# Side-chain replacements in a minibinder against a NifU family protein

The target was the SUF system NifU family Fe-S cluster assembly protein from Chloroflexota.

Target sequence: MQMPDRLDDLYKDIILDHYRRPRNEGLIPDPDLQSTGFNPFCGDQVVLTISLDGDGRISKTGFEGEGCSISQASASMLTTHLCGQTIEEAEALVQTFKGVMQGDELTEEEEDALGDIVALQGVREFPIRIKCALLGWTTLQDAIADYRKTQAG

Starting minibinder sequence: SLIEKRLKQYVKNFKQEFKEIVELDEKGRKKEDIIFLAEGFLKRLAKFMRQFPNYVELVRIVREIYDKMDALLKRLRQ

Structure prediction before any mutation:
Amino acid sequence: MQMPDRLDDLYKDIILDHYRRPRNEGLIPDPDLQSTGFNPFCGDQVVLTISLDGDGRISKTGFEGEGCSISQASASMLTTHLCGQTIEEAEALVQTFKGVMQGDELTEEEEDALGDIVALQGVREFPIRIKCALLGWTTLQDAIADYRKTQAG
Amino acid sequence: SLIEKRLKQYVKNFKQEFKEIVELDEKGRKKEDIIFLAEGFLKRLAKFMRQFPNYVELVRIVREIYDKMDALLKRLRQ
Repeated sequence: MQMPDRLDDLYKDIILDHYRRPRNEGLIPDPDLQSTGFNPFCGDQVVLTISLDGDGRISKTGFEGEGCSISQASASMLTTHLCGQTIEEAEALVQTFKGVMQGDELTEEEEDALGDIVALQGVREFPIRIKCALLGWTTLQDAIADYRKTQAG
Repeated sequence: SLIEKRLKQYVKNFKQEFKEIVELDEKGRKKEDIIFLAEGFLKRLAKFMRQFPNYVELVRIVREIYDKMDALLKRLRQ
């Protein structure tokens, strides 16, 4: 029985740091990608804005949100791993993280790619919190989908 | 109603968060961390009560959670 250890895994120091001191807080004016995510199960909200450089790589990220420590920290962590990536790489990161929340084991390469985000693995032991952790990530997925629609039309 | 079902889920999530913070405190997590989590939690509980005042039974439950968390916070600050 390891209930105290599981709870410490949910509230790791790095997660509280991102909640207390969110990175990339603030919205980018006139972004290339934008979406608002809302978690209907807890009422948490994230607005994500992204700018692309001339090579199509993510050059700047910004977010604002309201919600529990898990949703806000997760969004903050996500934004720190987006700069320099292509949209396709960012989508791959989303799919990897979704898999982790569903119980997938990470390869060593995936752990390296996720960096500090691996701290969120403890969330999967708390099913109610999984949707909190995913909020920023599904918001990114929606922003990419919307961006592609505007490029196609 | 669909709105009432969503608000009941919010309250269920609040109950779970309350239990998590109390258990962290009971296991000896640093007071500074508990205080920070409790302060953020109290703000969200208060916002719920302001936004949905007509859901009297749900507000009563959230008020009880608020009062318990506020009492914990006052004890930690002594």

All structures and binding outcomes were computed predictions, not measurements.

## The binder's helices and connecting loop

According to the prediction, E17L/E23Q/L24F made the binder far worse at holding the target than the starting sequence, which remained the working design. In binder helix 1, E23 had rested against target L7, L24 against target L7 and Y11, and E17 had only grazed the target. The variant had no reliable bound model, and the loss could not be assigned to any one replacement.

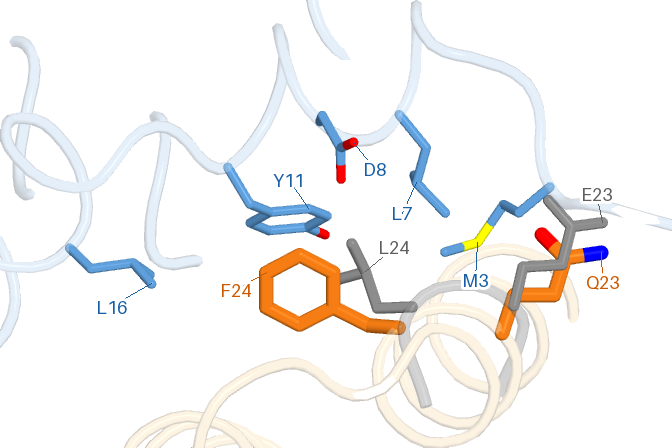
L24F and E23Q near target L7, D8 and Y11, with old side chains in gray, new ones in orange and target residues in blue. These views use one predicted model apiece and draw its polar contacts as dashes; the text counts only contacts that most of the models share.

R6Q/R29G seemed to hurt predicted binding and was not kept. Binder R6 had only brushed target P40, whereas loop residue R29 had formed salt bridges with target D8 and D13 and a hydrogen bond to the target Y11 backbone. Glycine has no side chain to supply these, a plausible cause of the loss, although the new placement was uncertain.

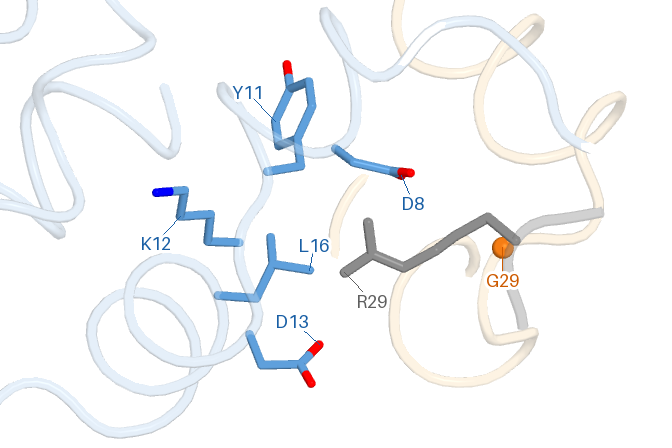
R29G near target D8, Y11 and D13.

The Q16I/E23W/D33L variant was expected to bind far less avidly than the working design and was dropped. Binder Q16 and E23 had contacted target I128 and L7, respectively, while D33 in helix 2 had paired with target R20. All the new side chains were hydrophobic, and leucine could not preserve that salt bridge, but no dependable model showed which change mattered.

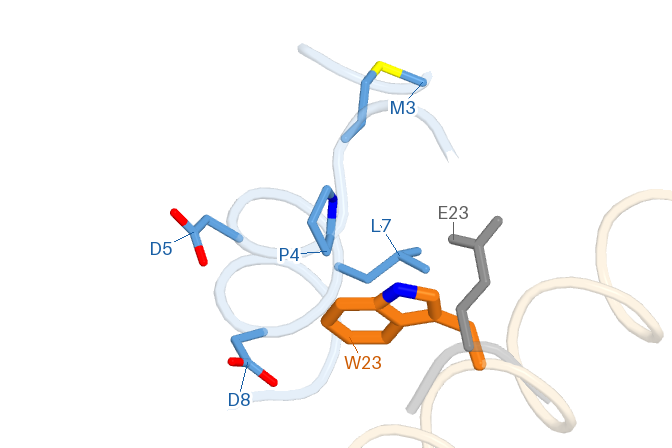
E23W near target D5, L7 and D8.

K31R left an about equally good binder in the calculation and was not adopted. Neither lysine nor arginine at this helix 2 position touched the target consistently, in keeping with a neutral exchange of positive side chains.

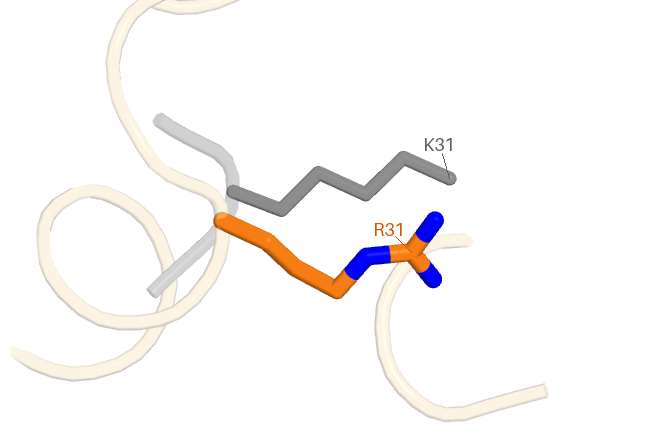
K31R, with no target residue close enough to be drawn.

## The surfaces around target Y11 and F41

Y10H/E20N/L37E was predicted to loosen the binder's hold greatly and was discarded. Binder Y10 had lain against the target loop at F41, C42 and G43. Binder E20 had hydrogen-bonded to target Y11 and paired with target R129, while binder L37 had contacted target Y11 and L16. Both surfaces were thus altered together, and the variant could not be placed with confidence.

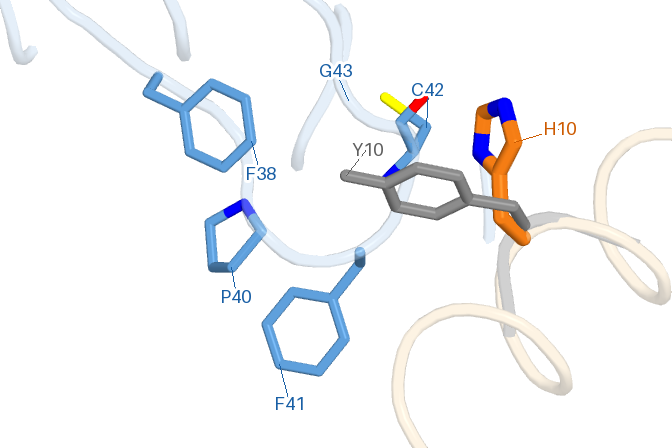
Y10H, laid onto the earlier design's pose, near target F41, C42 and G43.

L37N alone appeared to hurt computed binding severely, so leucine was retained. The replacement put a polar amide where helix 2 had presented a hydrophobic side chain to target Y11 and L16. No trustworthy complex emerged, but the result suggested that this patch needed a nonpolar partner.

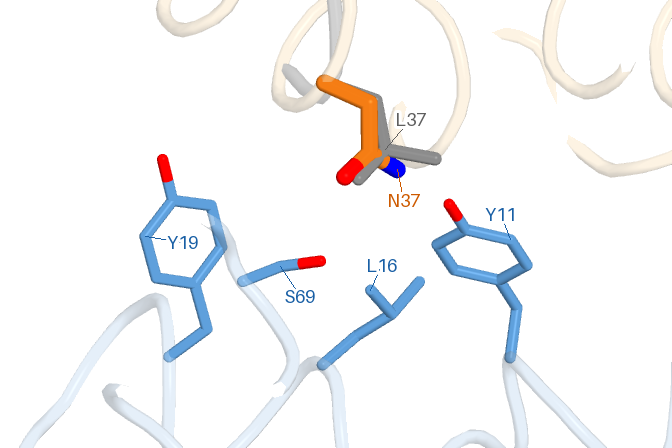
L37N, laid onto the earlier design's pose, near target Y11, L16 and Y19.

Y10A/R44I was predicted to bind far less avidly than the working design and was set aside. Alanine removed the ring that had met target F41, C42 and G43, while isoleucine shortened the helix 2 side chain that had reached target G67 and C68. With the bound arrangement unresolved, either loss could have been responsible.

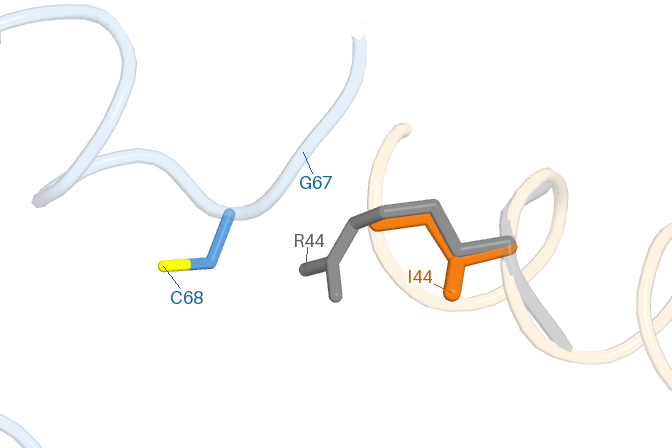
R44I, superimposed on the earlier design's pose, near target G67 and C68.

E20K/D33F/K47I left a weaker predicted binder and was not carried forward. The original binder residues had formed salt bridges with target R129, R20 and E66, respectively. Reversing the first charge and removing the others probably spoiled this charge matching, although the new contacts could not be established.

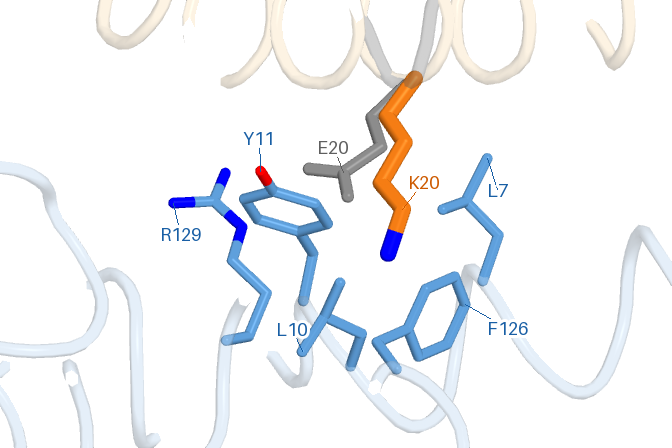
E20K, superimposed on the earlier design's pose, near target L7, Y11 and R129.

In the prediction, E20Q/R29W made the binder worse at holding the target, and the working design stood. Glutamine can hydrogen-bond but lacks the charge that had suited target R129, and tryptophan cannot form salt bridges with target D8 or D13. Lost ion pairs were a reasonable inference, though the variant's position remained uncertain.

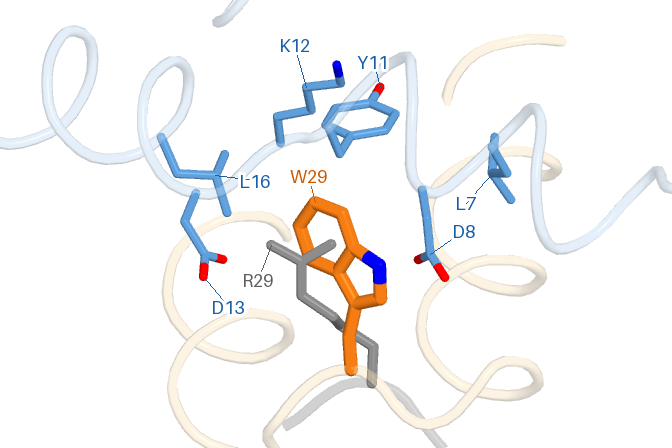
R29W, laid onto the earlier design's pose, near target D8, Y11 and D13.

R6K/E20N/D33E seemed very damaging to modelled binding and was dropped. Binder positions 6 and 33 kept their charges, whereas position 20, formerly bonded to target Y11 and R129, became shorter and neutral. E20N was therefore a suspect, but without a reliable structure a poor fit of the longer E33 near target D13 and R20 was also possible.

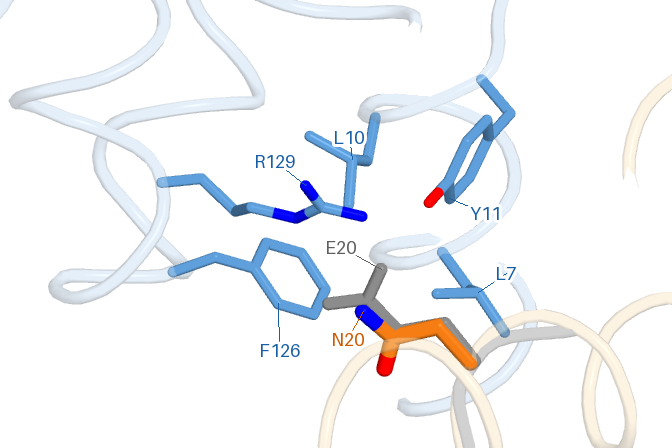
E20N, laid onto the earlier design's pose, near target L7, Y11 and R129.

The K12M/R29I variant was expected to bind much less avidly than the working design and was rejected. Binder K12 had only skimmed target I128, so the more evident loss was the loop arginine's pairing with target D8 and D13. No convincing complex was obtained, and a contribution from K12M could not be excluded.

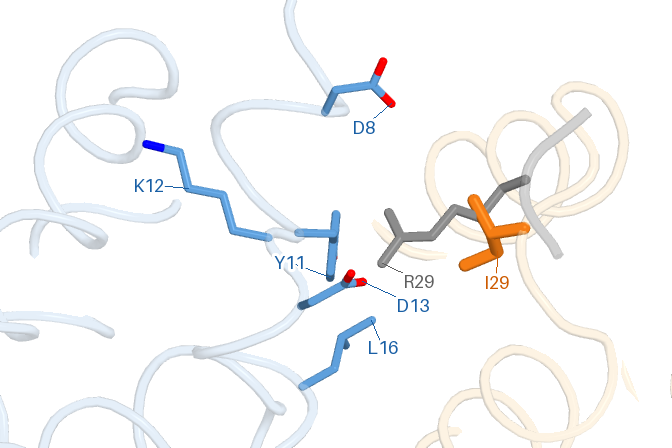
R29I near target D8, Y11 and D13.

Q9M/N13M/E20Y gave a far weaker computed binder and was not kept. Binder Q9 had leaned on target F41, and binder N13 had hydrogen-bonded to its backbone. Methionine is poorly suited to such a bond, and tyrosine at position 20 offered bulk in place of the charge facing target R129. These effects could not be separated, and the binding mode was unclear.

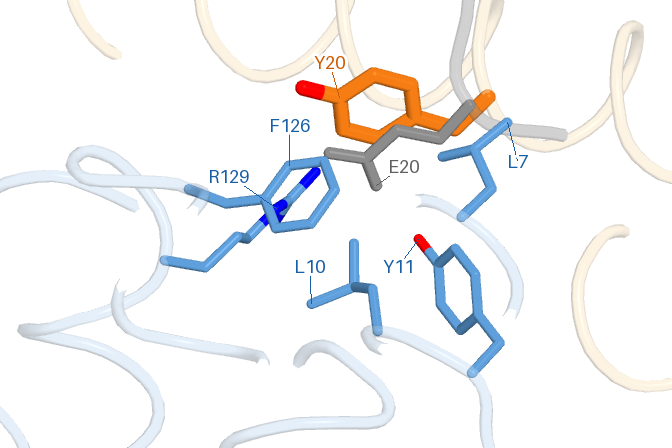
E20Y near target L7, Y11 and R129.

Y10R/R29G was predicted to weaken the binder's hold and left the working design unchanged. It exchanged the ring against target F41, C42 and G43 for a flexible, charged chain and again removed the partner of target D8 and D13. The variant had no dependable placement, but the resemblance to R6Q/R29G pointed tentatively to the loss of R29.

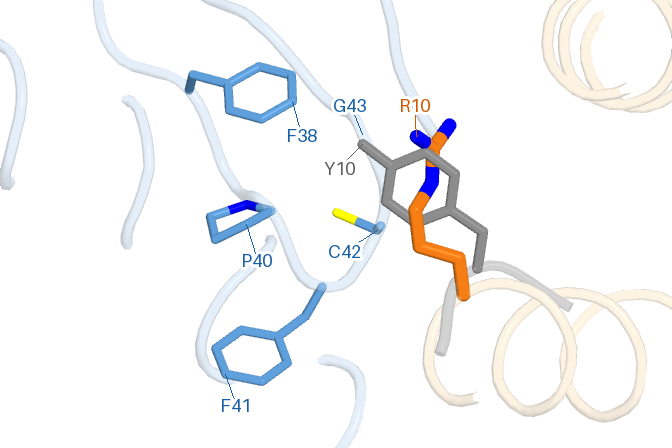
Y10R near target F41, C42 and G43.

Y10Q/E20T appeared to hurt predicted binding greatly and was discarded. Glutamine replaced the ring beside target F41, and the short, neutral threonine could not maintain the salt bridge to target R129. The bound geometry was again uncertain, and neither replacement was tested alone.

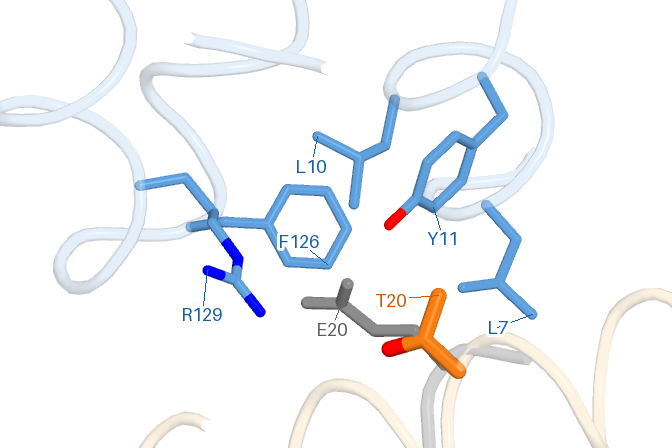
E20T near target L7, Y11 and R129.

## The site between target F41 and I128

The N13H variant was predicted to bind far more avidly than the working design and took its place. Asparagine in helix 1 had hydrogen-bonded to the target F41 backbone and touched target I128. Histidine bonded to the backbones of both and lay against target F41, C42 and I128, while binder K12 also settled against I128. The imidazole ring, which combines a flat packing surface with hydrogen-bonding nitrogens, probably bridged these target segments better.

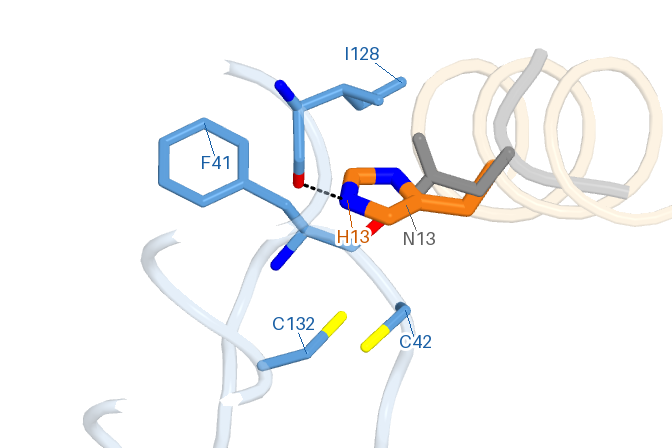
N13H near target F41, C42 and I128.

H13I left a weaker predicted binder than the new working design, so histidine stayed. Isoleucine still touched target F41, C42 and I128 but made neither hydrogen bond, suggesting that packing alone did not match histidine here. Elsewhere, binder R44 lost a hydrogen bond to the target G67 backbone and binder K47 lost packing against target E66, while binder K27 gained contact with target D5.

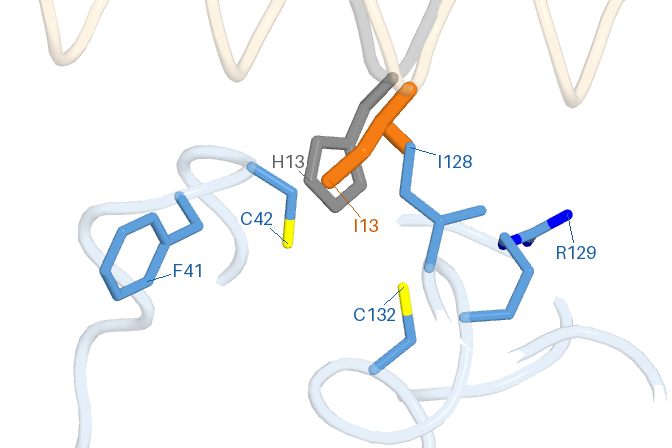
H13I near target F41, C42 and I128.

## The target P40–G43 loop and Y19

According to the prediction, Y10R/G40K made the binder better at holding the target, and both replacements entered the working design. Binder R10 preserved a backbone-to-backbone hydrogen bond with target F41 and packing against C42 and G43, but lost the packing against F41. In helix 2, K40 lay against target Y19, which glycine had scarcely reached. That added contact may have explained the gain, although G40K was not tested alone.

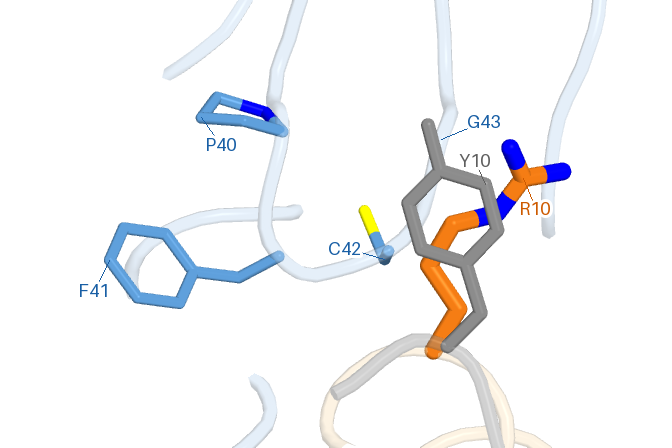
Y10R near target P40, F41, C42 and G43.

R6K/K19L seemed to matter little for computed binding and was not adopted. Binder K6 touched target F41 as well as P40, where arginine had met only P40, but the extra contact brought no evident benefit. Binder position 19, also in helix 1, made no persistent contact with either side chain.

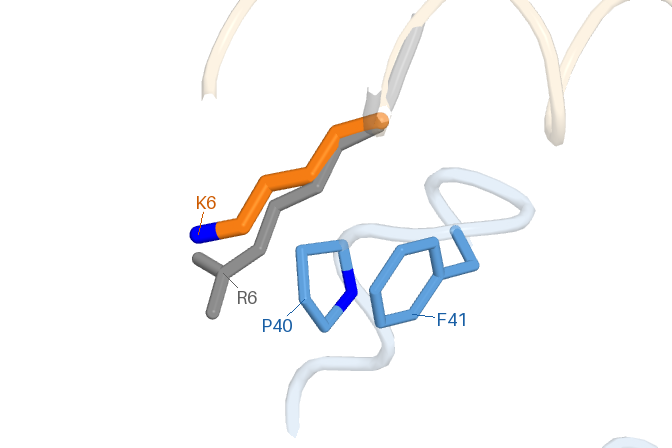
R6K near target P40 and F41.

The R6Q/Q9S/Q16E variant was expected to bind more avidly than the working design and was kept. Binder Q6 reached target F41 as well as P40, S9 added a hydrogen bond to the F41 backbone, and E16 stayed against target I128. Binder R10 gained packing against target P40 and F41, and H13 renewed its bonding to the F41 backbone, while K12 lost contact with target I128. A closer fit of helix 1 to the target loop was a plausible explanation, but no single replacement could be credited.

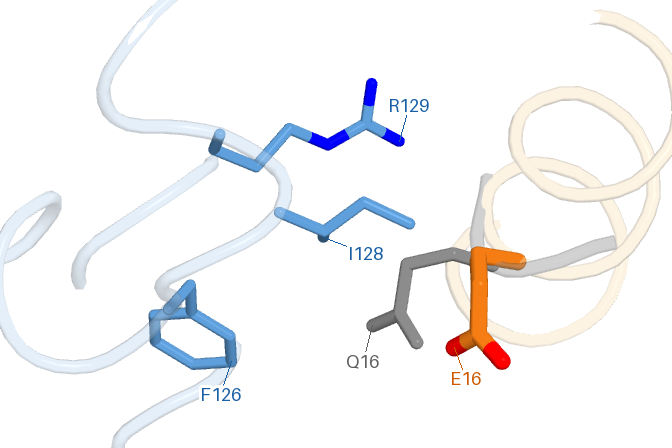
Q16E near target F126, I128 and R129.

## The interface as a whole

The best design carried R6Q/Q9S/Y10R/N13H/Q16E/G40K. It had a confidently modelled interface and was predicted to bind far better than the starting sequence.

Final sequence: SLIEKQLKSRVKHFKEEFKEIVELDEKGRKKEDIIFLAEKFLKRLAKFMRQFPNYVELVRIVREIYDKMDALLKRLRQ

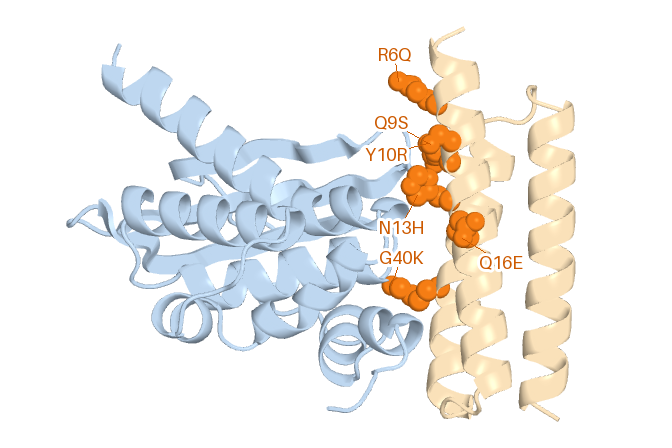
The final complex, with the target in pale blue, the binder in pale orange and side chains that differ from the start as orange spheres.

The predictions favored a binder whose helix 1 both packed against the target P40–G43 loop and hydrogen-bonded to its backbone. The clearest preference was for histidine at binder position 13, between target F41 and I128, over asparagine or isoleucine. Binder Q6, S9 and E16 were favored as a group, as were R10 along the same loop and the long K40 side chain against target Y19.

Around target Y11, the predictions favored hydrophobic packing bordered by matched charges. Binder L37 against target Y11 and L16 had direct support, and binder L24 remained against target L7 and Y11. The best design also kept acidic E20 and D33 opposite target R129 and R20, basic R29 and K47 opposite target D13 and E66, and R44 against target G67 and C68. These charged positions were changed only in combinations, so their individual importance was inferred. The changes to avoid, on this evidence, were a polar residue at binder position 37, a purely hydrophobic one at 13, and loss of the charge at 20 or 29.